# Redesigning a nanobody interface, one substitution at a time

The target is an elongation of very long chain fatty acids protein 4-like from Cynipoidea; the sequence shown may be one domain of it.

Target sequence: MGLTETYNYYYHEVADPRVKNWPLMGDPWPTLLIIASYLYFVFQYGPQFMKNRPAYELKTFIQFYNLFQVFANAYIVSEFLAVYPDATALRCVTSDPSWNPDAVRALKACYCVTLLKIVDLIETGLFVLRKKKNQISFLHVYHHISTLHFSLALTRYYGGGMAVLYPALNCAVHVTMYSYYFLSSIEGIKEVVHPIKRYITMIQMVQFIFMMLHTLVSLKPSCNFPKLPPCLLFGNLLFNFYLFYNFYKKAYSDPKKTKKGLRDSI

Starting nanobody, numbered sequentially from its first residue, as the target is: QVQLVESGGGLVQAGGSLRLSCAASGSTFSLSNVGWYRQAPGKQRELVAAISGLGQTAYADSVKGRFTLSRDNAKNTVYLQMNSLKPEDTAVYYCNVLDDDEYWGQGTQVTVSS

Folding the sequences together gives this model.
Amino acid sequence: MGLTETYNYYYHEVADPRVKNWPLMGDPWPTLLIIASYLYFVFQYGPQFMKNRPAYELKTFIQFYNLFQVFANAYIVSEFLAVYPDATALRCVTSDPSWNPDAVRALKACYCVTLLKIVDLIETGLFVLRKKKNQISFLHVYHHISTLHFSLALTRYYGGGMAVLYPALNCAVHVTMYSYYFLSSIEGIKEVVHPIKRYITMIQMVQFIFMMLHTLVSLKPSCNFPKLPPCLLFGNLLFNFYLFYNFYKKAYSDPKKTKKGLRDSI
Amino acid sequence: QVQLVESGGGLVQAGGSLRLSCAASGSTFSLSNVGWYRQAPGKQRELVAAISGLGQTAYADSVKGRFTLSRDNAKNTVYLQMNSLKPEDTAVYYCNVLDDDEYWGQGTQVTVSS
């Protein structure tokens, strides 16, 4: 196949027809523009714009952003639990391709995950505007871009079944994370919740391990789930775990590094 | 538009097996989502199994564990393997693209005797 035929086959012909008319799902170009704009702002325009300006505080906006994230992630978790209430996503269950209301509900939840991963990019912009350049790490940028790409693949190709465990667990962990961030931004409460910080980091690492174990269920010969996507996801999860573990060692196992926050890891 | 032709029906005793075929035709191989439906006399047509272009499957509760849906994209064909057949499975079986309700083939008759 030529390049044009390969693109049309994988991007249009095998993609889920139920989502083709949803914003961002029909063509790759809007998402690529968003990513390109994100990278340009973070590494070029934003730092230049802020060069001769004092860091913005943005305390009230960040509090609302964190609270929005708590409710948005909780909403998505509730939608996945409504469709898969008895932990059926832990078993080998493939996506229902029909227009069954439950199948479409799960697919819409996957779409909300993709939209939310785009909203997550705002966090890096906040670091730029607050002049927190050392919080803009390779881990931070890679994690955001890779999770956006995998959430797009989920919605376009695997929107339902056992694959929903990944965003459901991620969103559940994010409810905990953003609740912590919101509480830590309130005067007087910050000192009370600060000891919990390393456990938030630990939950995130446990998340990656559990997700990697879940990909092994889909790789079993008895499971009829396509094998290439879980292999790619396992590799990405392992790479994210490696980056995150190195961050954790530097932040919490070295006494000289215990002051650095975990926020830039997600 | 993909044109779908059903085959493989017949008469079988309870507990027996049949394999239905849904052959797709058109200009090139279509990787559309395909569903198998059945319609018993006096009842509405119901979806019993669905398969995506990537091979992901879903089944109605009444057939789960007994029916297996597969596809062979090289032959442009979808197969419904029906095992442990019951008299309640007696119906005309149709295959169709899941996002299109307007075109239906002749179907294939499945009759399960007790």

Every structure and every binding effect described here is computed; none has been measured.

## CDR1 and the helix residues near Y9

The first variant is L31V. In the starting design, the binder's L31 sits in CDR1 and makes no steady contact with the target, although helix residues Y9 and E13 of the target lie close by.

The substitution is predicted to improve binding. In the model, V31 now touches target Y9 and E13. Valine is slightly smaller than leucine and just as nonpolar, so it may simply fit better against this surface. The incumbent now carries V31.

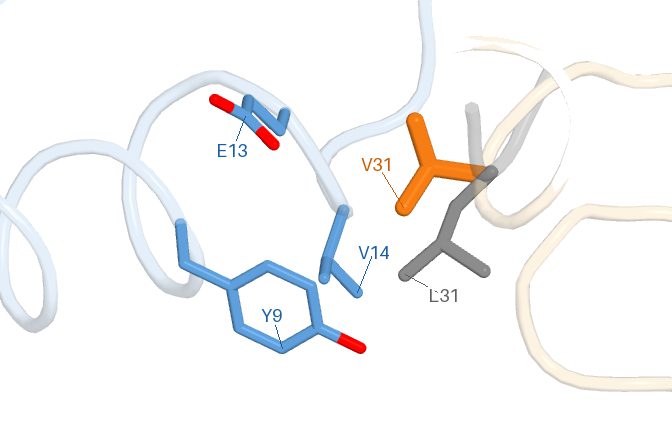
Close-up of L31V, with the old side chain in gray, the new one in orange and target residues Y9, E13 and V14 in blue. Throughout, dashed lines are the polar contacts of just the one model drawn; some don't hold up in repeat predictions, and the text doesn't count them.

## CDR2 along the T94–P97 loop

Next comes Q56R. The binder's Q56, in CDR2, lies against target T94 and Y158, and its side chain hydrogen-bonds to the backbone of target Y157. It is a neutral side chain doing both contact and polar work.

The modelled interaction gets much weaker. The model finds no dependable placement for the variant, so no new contacts can be read from it. Arginine is longer than glutamine and positively charged, and either property could make it a poor substitute here. The incumbent keeps Q56.

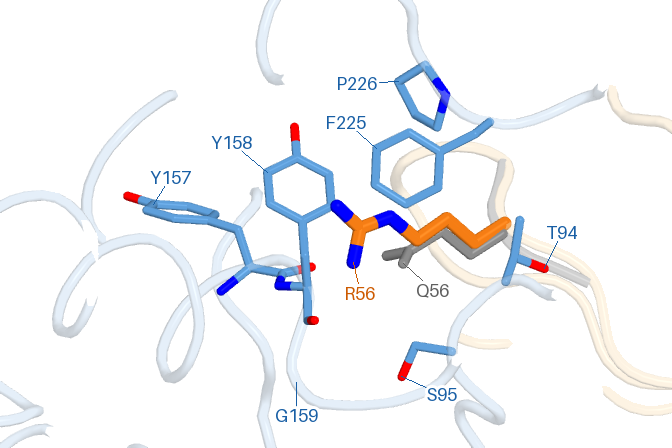
Close-up of Q56R laid onto the earlier design's pose, with target residues T94, S95, Y157 and Y158 among those drawn.

S52H changes another CDR2 residue. The binder's S52 is small and polar, and it rests against target P97.

Histidine is predicted to be strongly deleterious at this position. Once more the modelled complex has no trustworthy arrangement, and the fate of the P97 contact is unknown. The likeliest reason is size: an imidazole ring needs far more room than serine's short side chain. S52 stays.

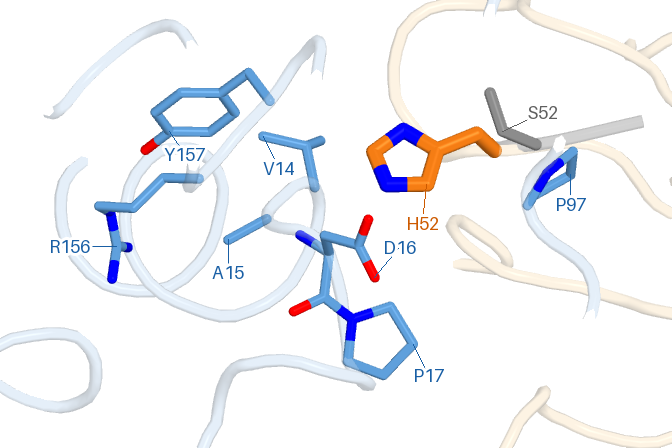
Close-up of S52H, with target residues P17, P97, R156 and Y157 among those drawn.

Q56L returns to position 56, where the incumbent's glutamine touches target T94 and Y158 and bonds to the backbone of Y157. Leucine is close to glutamine in size but has no polar group.

This variant, too, is predicted to impair binding severely, without a reliable pose to inspect. Leucine cannot form the side-chain hydrogen bond that glutamine makes, which offers a reasonable explanation. Q56 is retained.

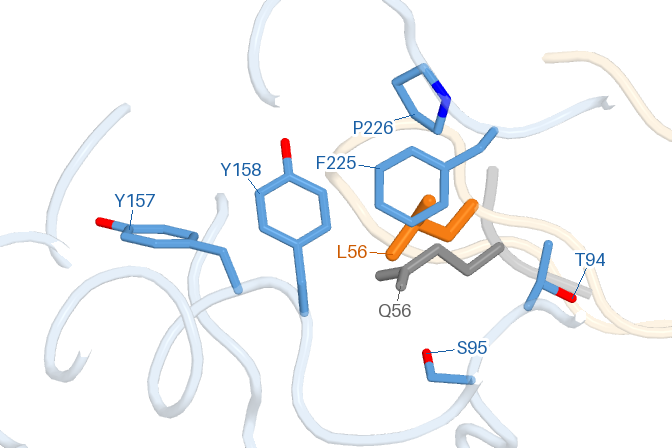
Close-up of Q56L, with target residues T94, S95, Y157 and Y158 among those drawn.

## CDR3 beside P97

L98I is a conservative substitution in CDR3. The binder's L98 makes a nonpolar contact with target P97. Isoleucine has the same number of atoms and is similarly greasy, but it branches closer to the backbone.

The substitution is predicted to be deleterious, though not drastically so. I98 touches target S98 instead of P97. Elsewhere, the binder's Q56 gains a contact with S95, while its T57 loses a hydrogen bond with N224. Since hydrophobicity hardly changes, side-chain shape is the more likely cause. L98 remains in the incumbent.

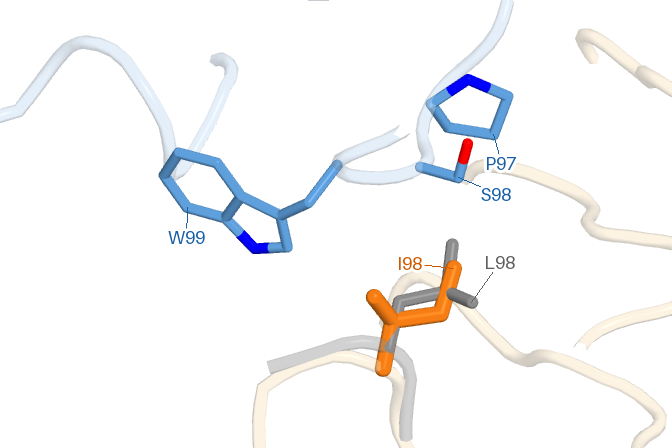
Close-up of L98I, with target residues P97, S98 and W99 drawn.

## CDR2 from Y158 to D96

L54V shortens a nonpolar CDR2 side chain. The binder's L54 reaches three target residues: V14, Y157 and Y158.

Binding is predicted to be impaired, by a clear margin. V54 keeps only the contact with Y158, and the neighboring Q56 loses its hydrogen bond to the backbone of Y157. Valine is smaller than leucine, so it probably cannot cover the same nonpolar surface. The incumbent is unchanged.

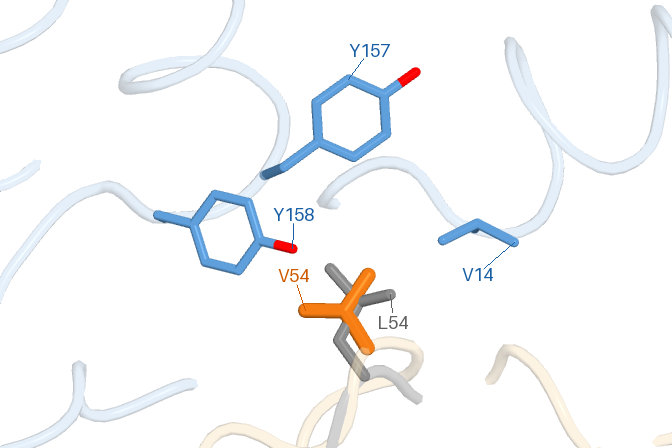
Close-up of L54V, with target residues V14, Y157 and Y158 drawn.

T57A removes a polar side chain. The binder's T57 makes two hydrogen bonds: one from its backbone to target T94, and another with target N224.

The substitution is predicted to be neutral. A57 keeps the backbone bond to T94 but loses the one with N224, as expected for a side chain with no polar group. The N224 bond therefore seems to contribute little in this setting. With no predicted gain, the incumbent retains T57.

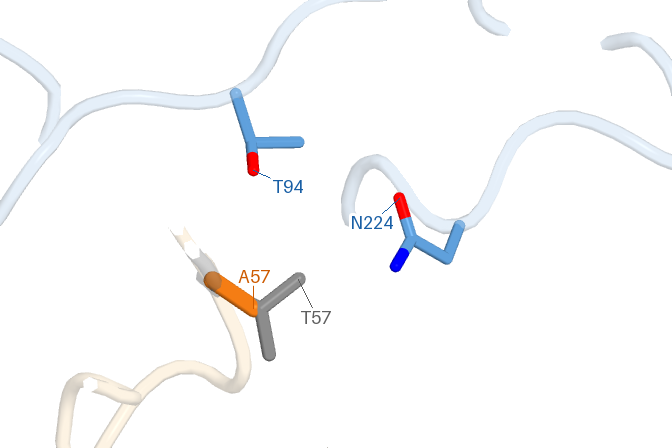
Close-up of T57A, with target residues T94 and N224 drawn.

L54P places a compact, ring-constrained residue where the incumbent's L54 touches target V14, Y157 and Y158.

The predicted loss of binding is large, and the model cannot settle on a convincing pose. Proline is smaller than leucine and far more rigid, so it may be unable to fill the same space. L54 is kept.

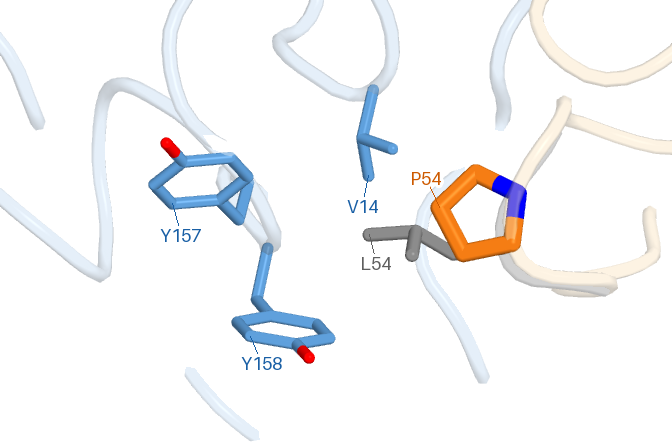
Close-up of L54P laid onto the earlier design's pose, with target residues V14, Y157 and Y158 drawn.

G53A adds a single methyl group in CDR2. The binder's G53 has no steady contact with the target.

This variant is predicted to be beneficial. Yet A53 makes no steady contact in this model either, so the contacts do not explain the gain. The incumbent now carries V31 and A53.

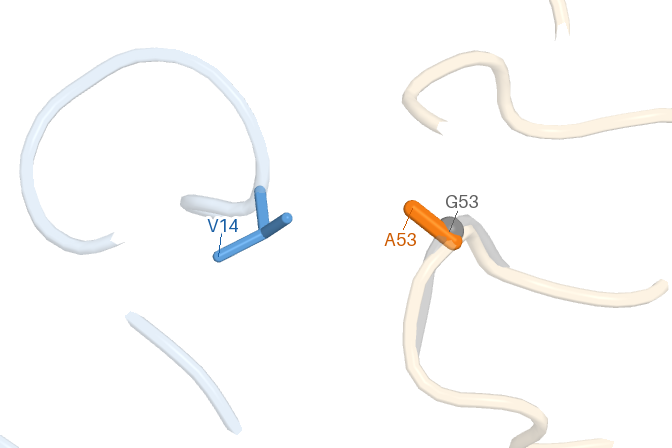
Close-up of G53A, with target residue V14 drawn.

A58Y makes a much larger change, replacing a small CDR2 residue with a broad aromatic one. The binder's A58 touches target D96.

The modelled interaction gets far weaker, even though Y58 hydrogen-bonds with D96 and touches both D96 and P97. The whole pose shifts. The binder's L47 gains a contact with S98, and Q56 gains a hydrogen bond with S95 itself, but S52 loses P97 and Q56 loses its bonds to the backbones of S95 and Y157. Tyrosine's bulk probably forces this rearrangement, and its new local contacts do not make up for it. A58 stays.

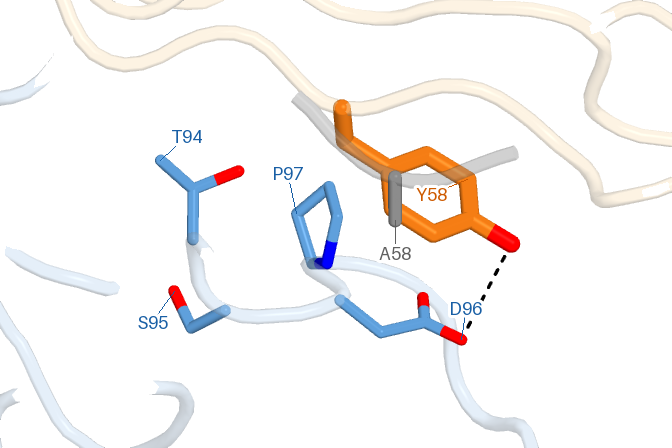
Close-up of A58Y, with target residues T94, S95, D96 and P97 drawn.

## CDR3 and CDR2 around the 94–99 loop

L98Y puts an aromatic ring with a polar hydroxyl in CDR3. In the incumbent, the binder's L98 touches target P97.

Binding is predicted to be impaired. Y98 moves its contact to target W99. The binder's N33 gains a contact with P17 and a side-chain hydrogen bond to the backbone of P97, while Q56 exchanges its bond to the S95 backbone for one with S95 itself. These changes are not an obvious net loss, so the contacts alone do not settle the matter; tyrosine's greater size may suit the site less well. L98 is retained.

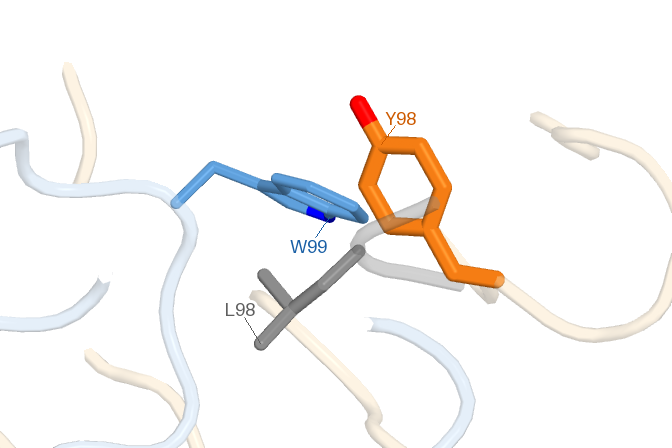
Close-up of L98Y, with the old binder laid onto the new pose and target residue W99 drawn.

A58G trims position 58 to the smallest residue available. The incumbent's A58 offers one methyl group, which touches target D96.

The substitution is predicted to improve binding. G58 itself has only marginal contact with D96 and P97, and the notable changes are elsewhere. The binder's F29 gains E5, T6 and Y9, while V31 loses Y9 and E13 and S52 loses P97. One inference is that a smaller residue at 58 lets the binder settle differently, with F29 taking over part of the helix surface. The incumbent now carries V31, A53 and G58.

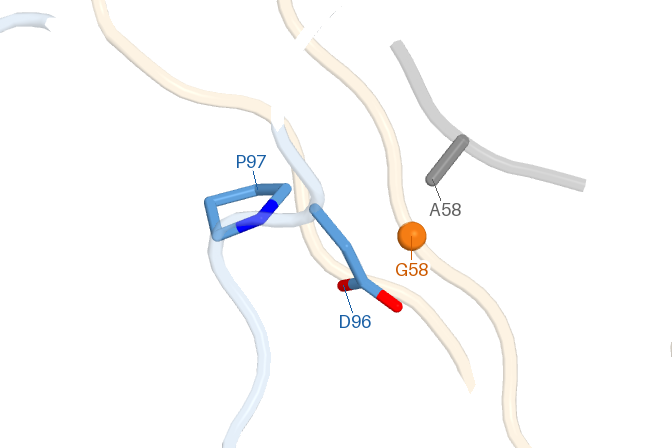
Close-up of A58G, with target residues D96 and P97 drawn.

L54I tests side-chain shape at position 54. The incumbent's L54 still touches target V14, Y157 and Y158, and isoleucine matches it in size and nonpolar character.

The variant is predicted to be deleterious, to a plain but not extreme degree. I54 keeps V14 and Y158 but loses Y157. The binder's S52 regains P97, whereas L47 loses S98 and W99. Leucine's shape appears to suit this patch better than isoleucine's, although the changes at L47 may also contribute. L54 remains.

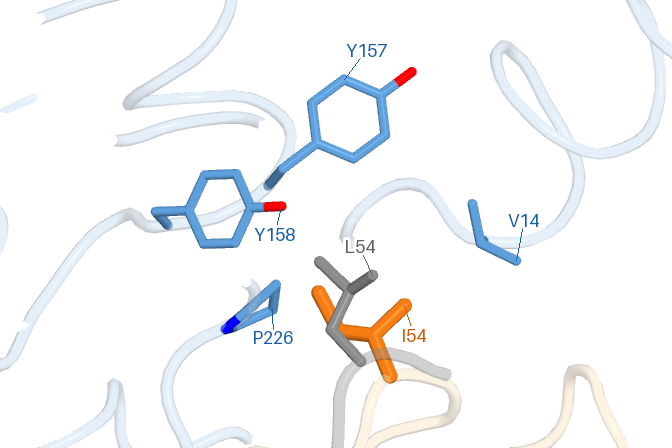
Close-up of L54I, with target residues V14, Y157, Y158 and P226 drawn.

Q56V tries a small nonpolar residue at position 56. In the current incumbent, the binder's Q56 touches target T94 and S95, and its side chain hydrogen-bonds to S95 itself and to the backbones of S95 and Y157.

A large loss of binding is predicted, and no dependable pose emerges. Valine is shorter than glutamine and cannot replace any of its side-chain hydrogen bonds, which probably accounts for much of the effect. Q56 is kept.

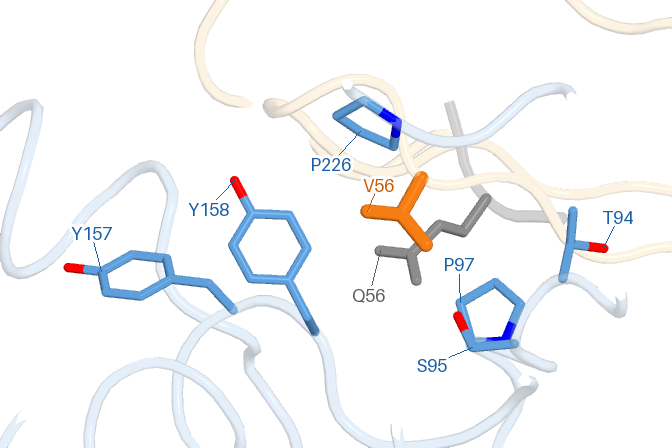
Close-up of Q56V, with target residues T94, S95, P97 and Y157 among those drawn.

## CDR3 and CDR1, from W99 to E5

L98Y is now tried in a changed background, with G58 present. Here the binder's L98 touches target P17 and W99 rather than P97.

The substitution is predicted to be strongly deleterious in this setting. Y98 keeps W99 but loses P17. The binder's N33 picks up P17, but F29 loses E5, T6 and Y9. The larger tyrosine may be incompatible with the arrangement that places F29 against the helix. The incumbent keeps L98.

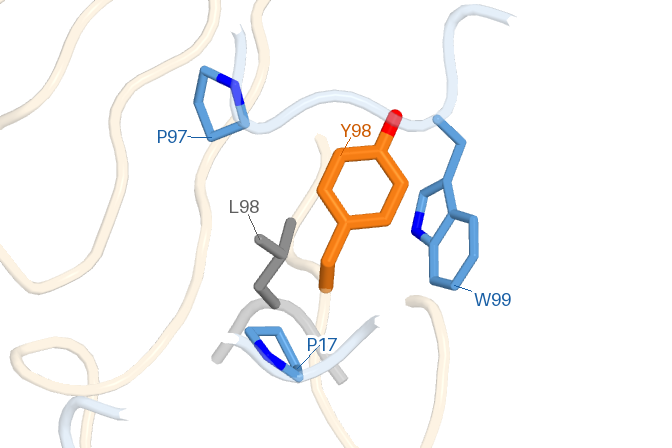
Close-up of L98Y in the G58 background, with target residues P17, P97 and W99 drawn.

F29Y adds a hydroxyl group to an aromatic CDR1 side chain. The binder's F29 touches target M1, E5, T6 and Y9.

The variant is predicted to be neutral. Y29 keeps E5, T6 and Y9 and gains a hydrogen bond with T6, but it loses M1, and the binder's L47 loses W99. The aromatic ring preserves most of the local contact, and the added polar bond may be offset by the losses. F29 stays in place.

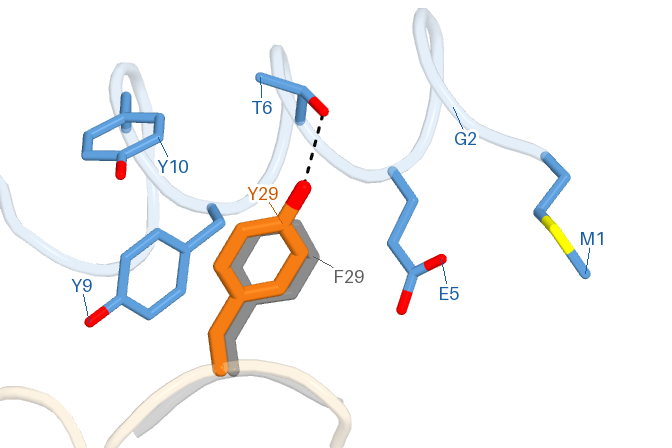
Close-up of F29Y, with target residues M1, E5, T6 and Y9 among those drawn.

The best design overall therefore combines L31V, G53A and A58G. Its binding is predicted to be far stronger than that of the starting design, though its modelled interface earns only moderate confidence.

Final nanobody sequence: QVQLVESGGGLVQAGGSLRLSCAASGSTFSVSNVGWYRQAPGKQRELVAAISALGQTGYADSVKGRFTLSRDNAKNTVYLQMNSLKPEDTAVYYCNVLDDDEYWGQGTQVTVSS

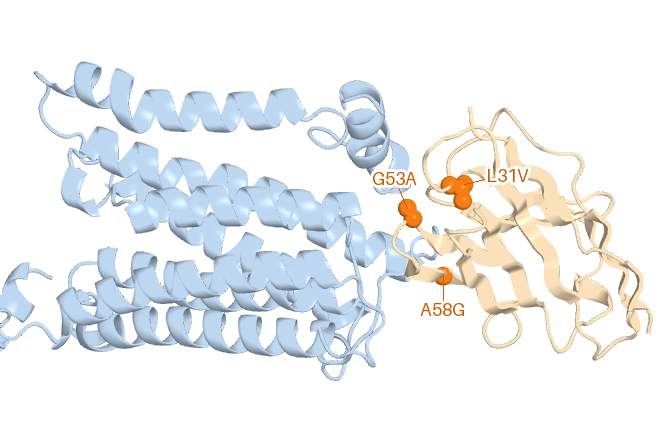
The whole final complex, with the target in pale blue, the binder in pale orange and the side chains that differ from the start shown as orange spheres.

## What this target wants from a binder

The predictions favor a binder that joins nonpolar contacts to well-placed polar ones. At binder position 56, they favor glutamine, whose neutral, polar side chain can bond with target S95 and the backbones of S95 and Y157. Arginine, leucine and valine all fare much worse, so neither added charge nor simple greasiness is a good replacement.

Position 54 favors leucine, which spans target V14, Y157 and Y158. Valine and isoleucine are worse and proline much worse, so nonpolar character alone is not enough. Position 98 also favors leucine: isoleucine weakens predicted binding, and tyrosine does so in both backgrounds tried.

Small residues suit position 58, beside target D96 and P97. Glycine is preferred to alanine, and tyrosine is strongly disfavored despite its added contacts. Serine is much preferred to histidine at 52, which also suggests limited room, though only one replacement was tried.

In CDR1, an aromatic residue at 29 can cover target E5, T6 and Y9; phenylalanine and tyrosine are predicted to perform alike. Valine is favored over leucine at 31, but its first contacts disappear once G58 is introduced, so its role in the final design is less certain. Alanine is favored over glycine at 53. It touches target V14 in the final model, but it did not do so steadily when introduced, so the cause of its benefit remains open. Position 57 tolerates alanine, provided the backbone bond to T94 survives.

The final model also shows the side chain of N33 bonding to the backbones of target E13, V14 and A15, and D99 forming a salt bridge with target K20. Neither position was varied, so these are contacts worth preserving rather than demonstrated requirements. Overall, the predictions advise against bulk at 52 and 58, loss of glutamine at 56, and reshaping the leucines at 54 and 98.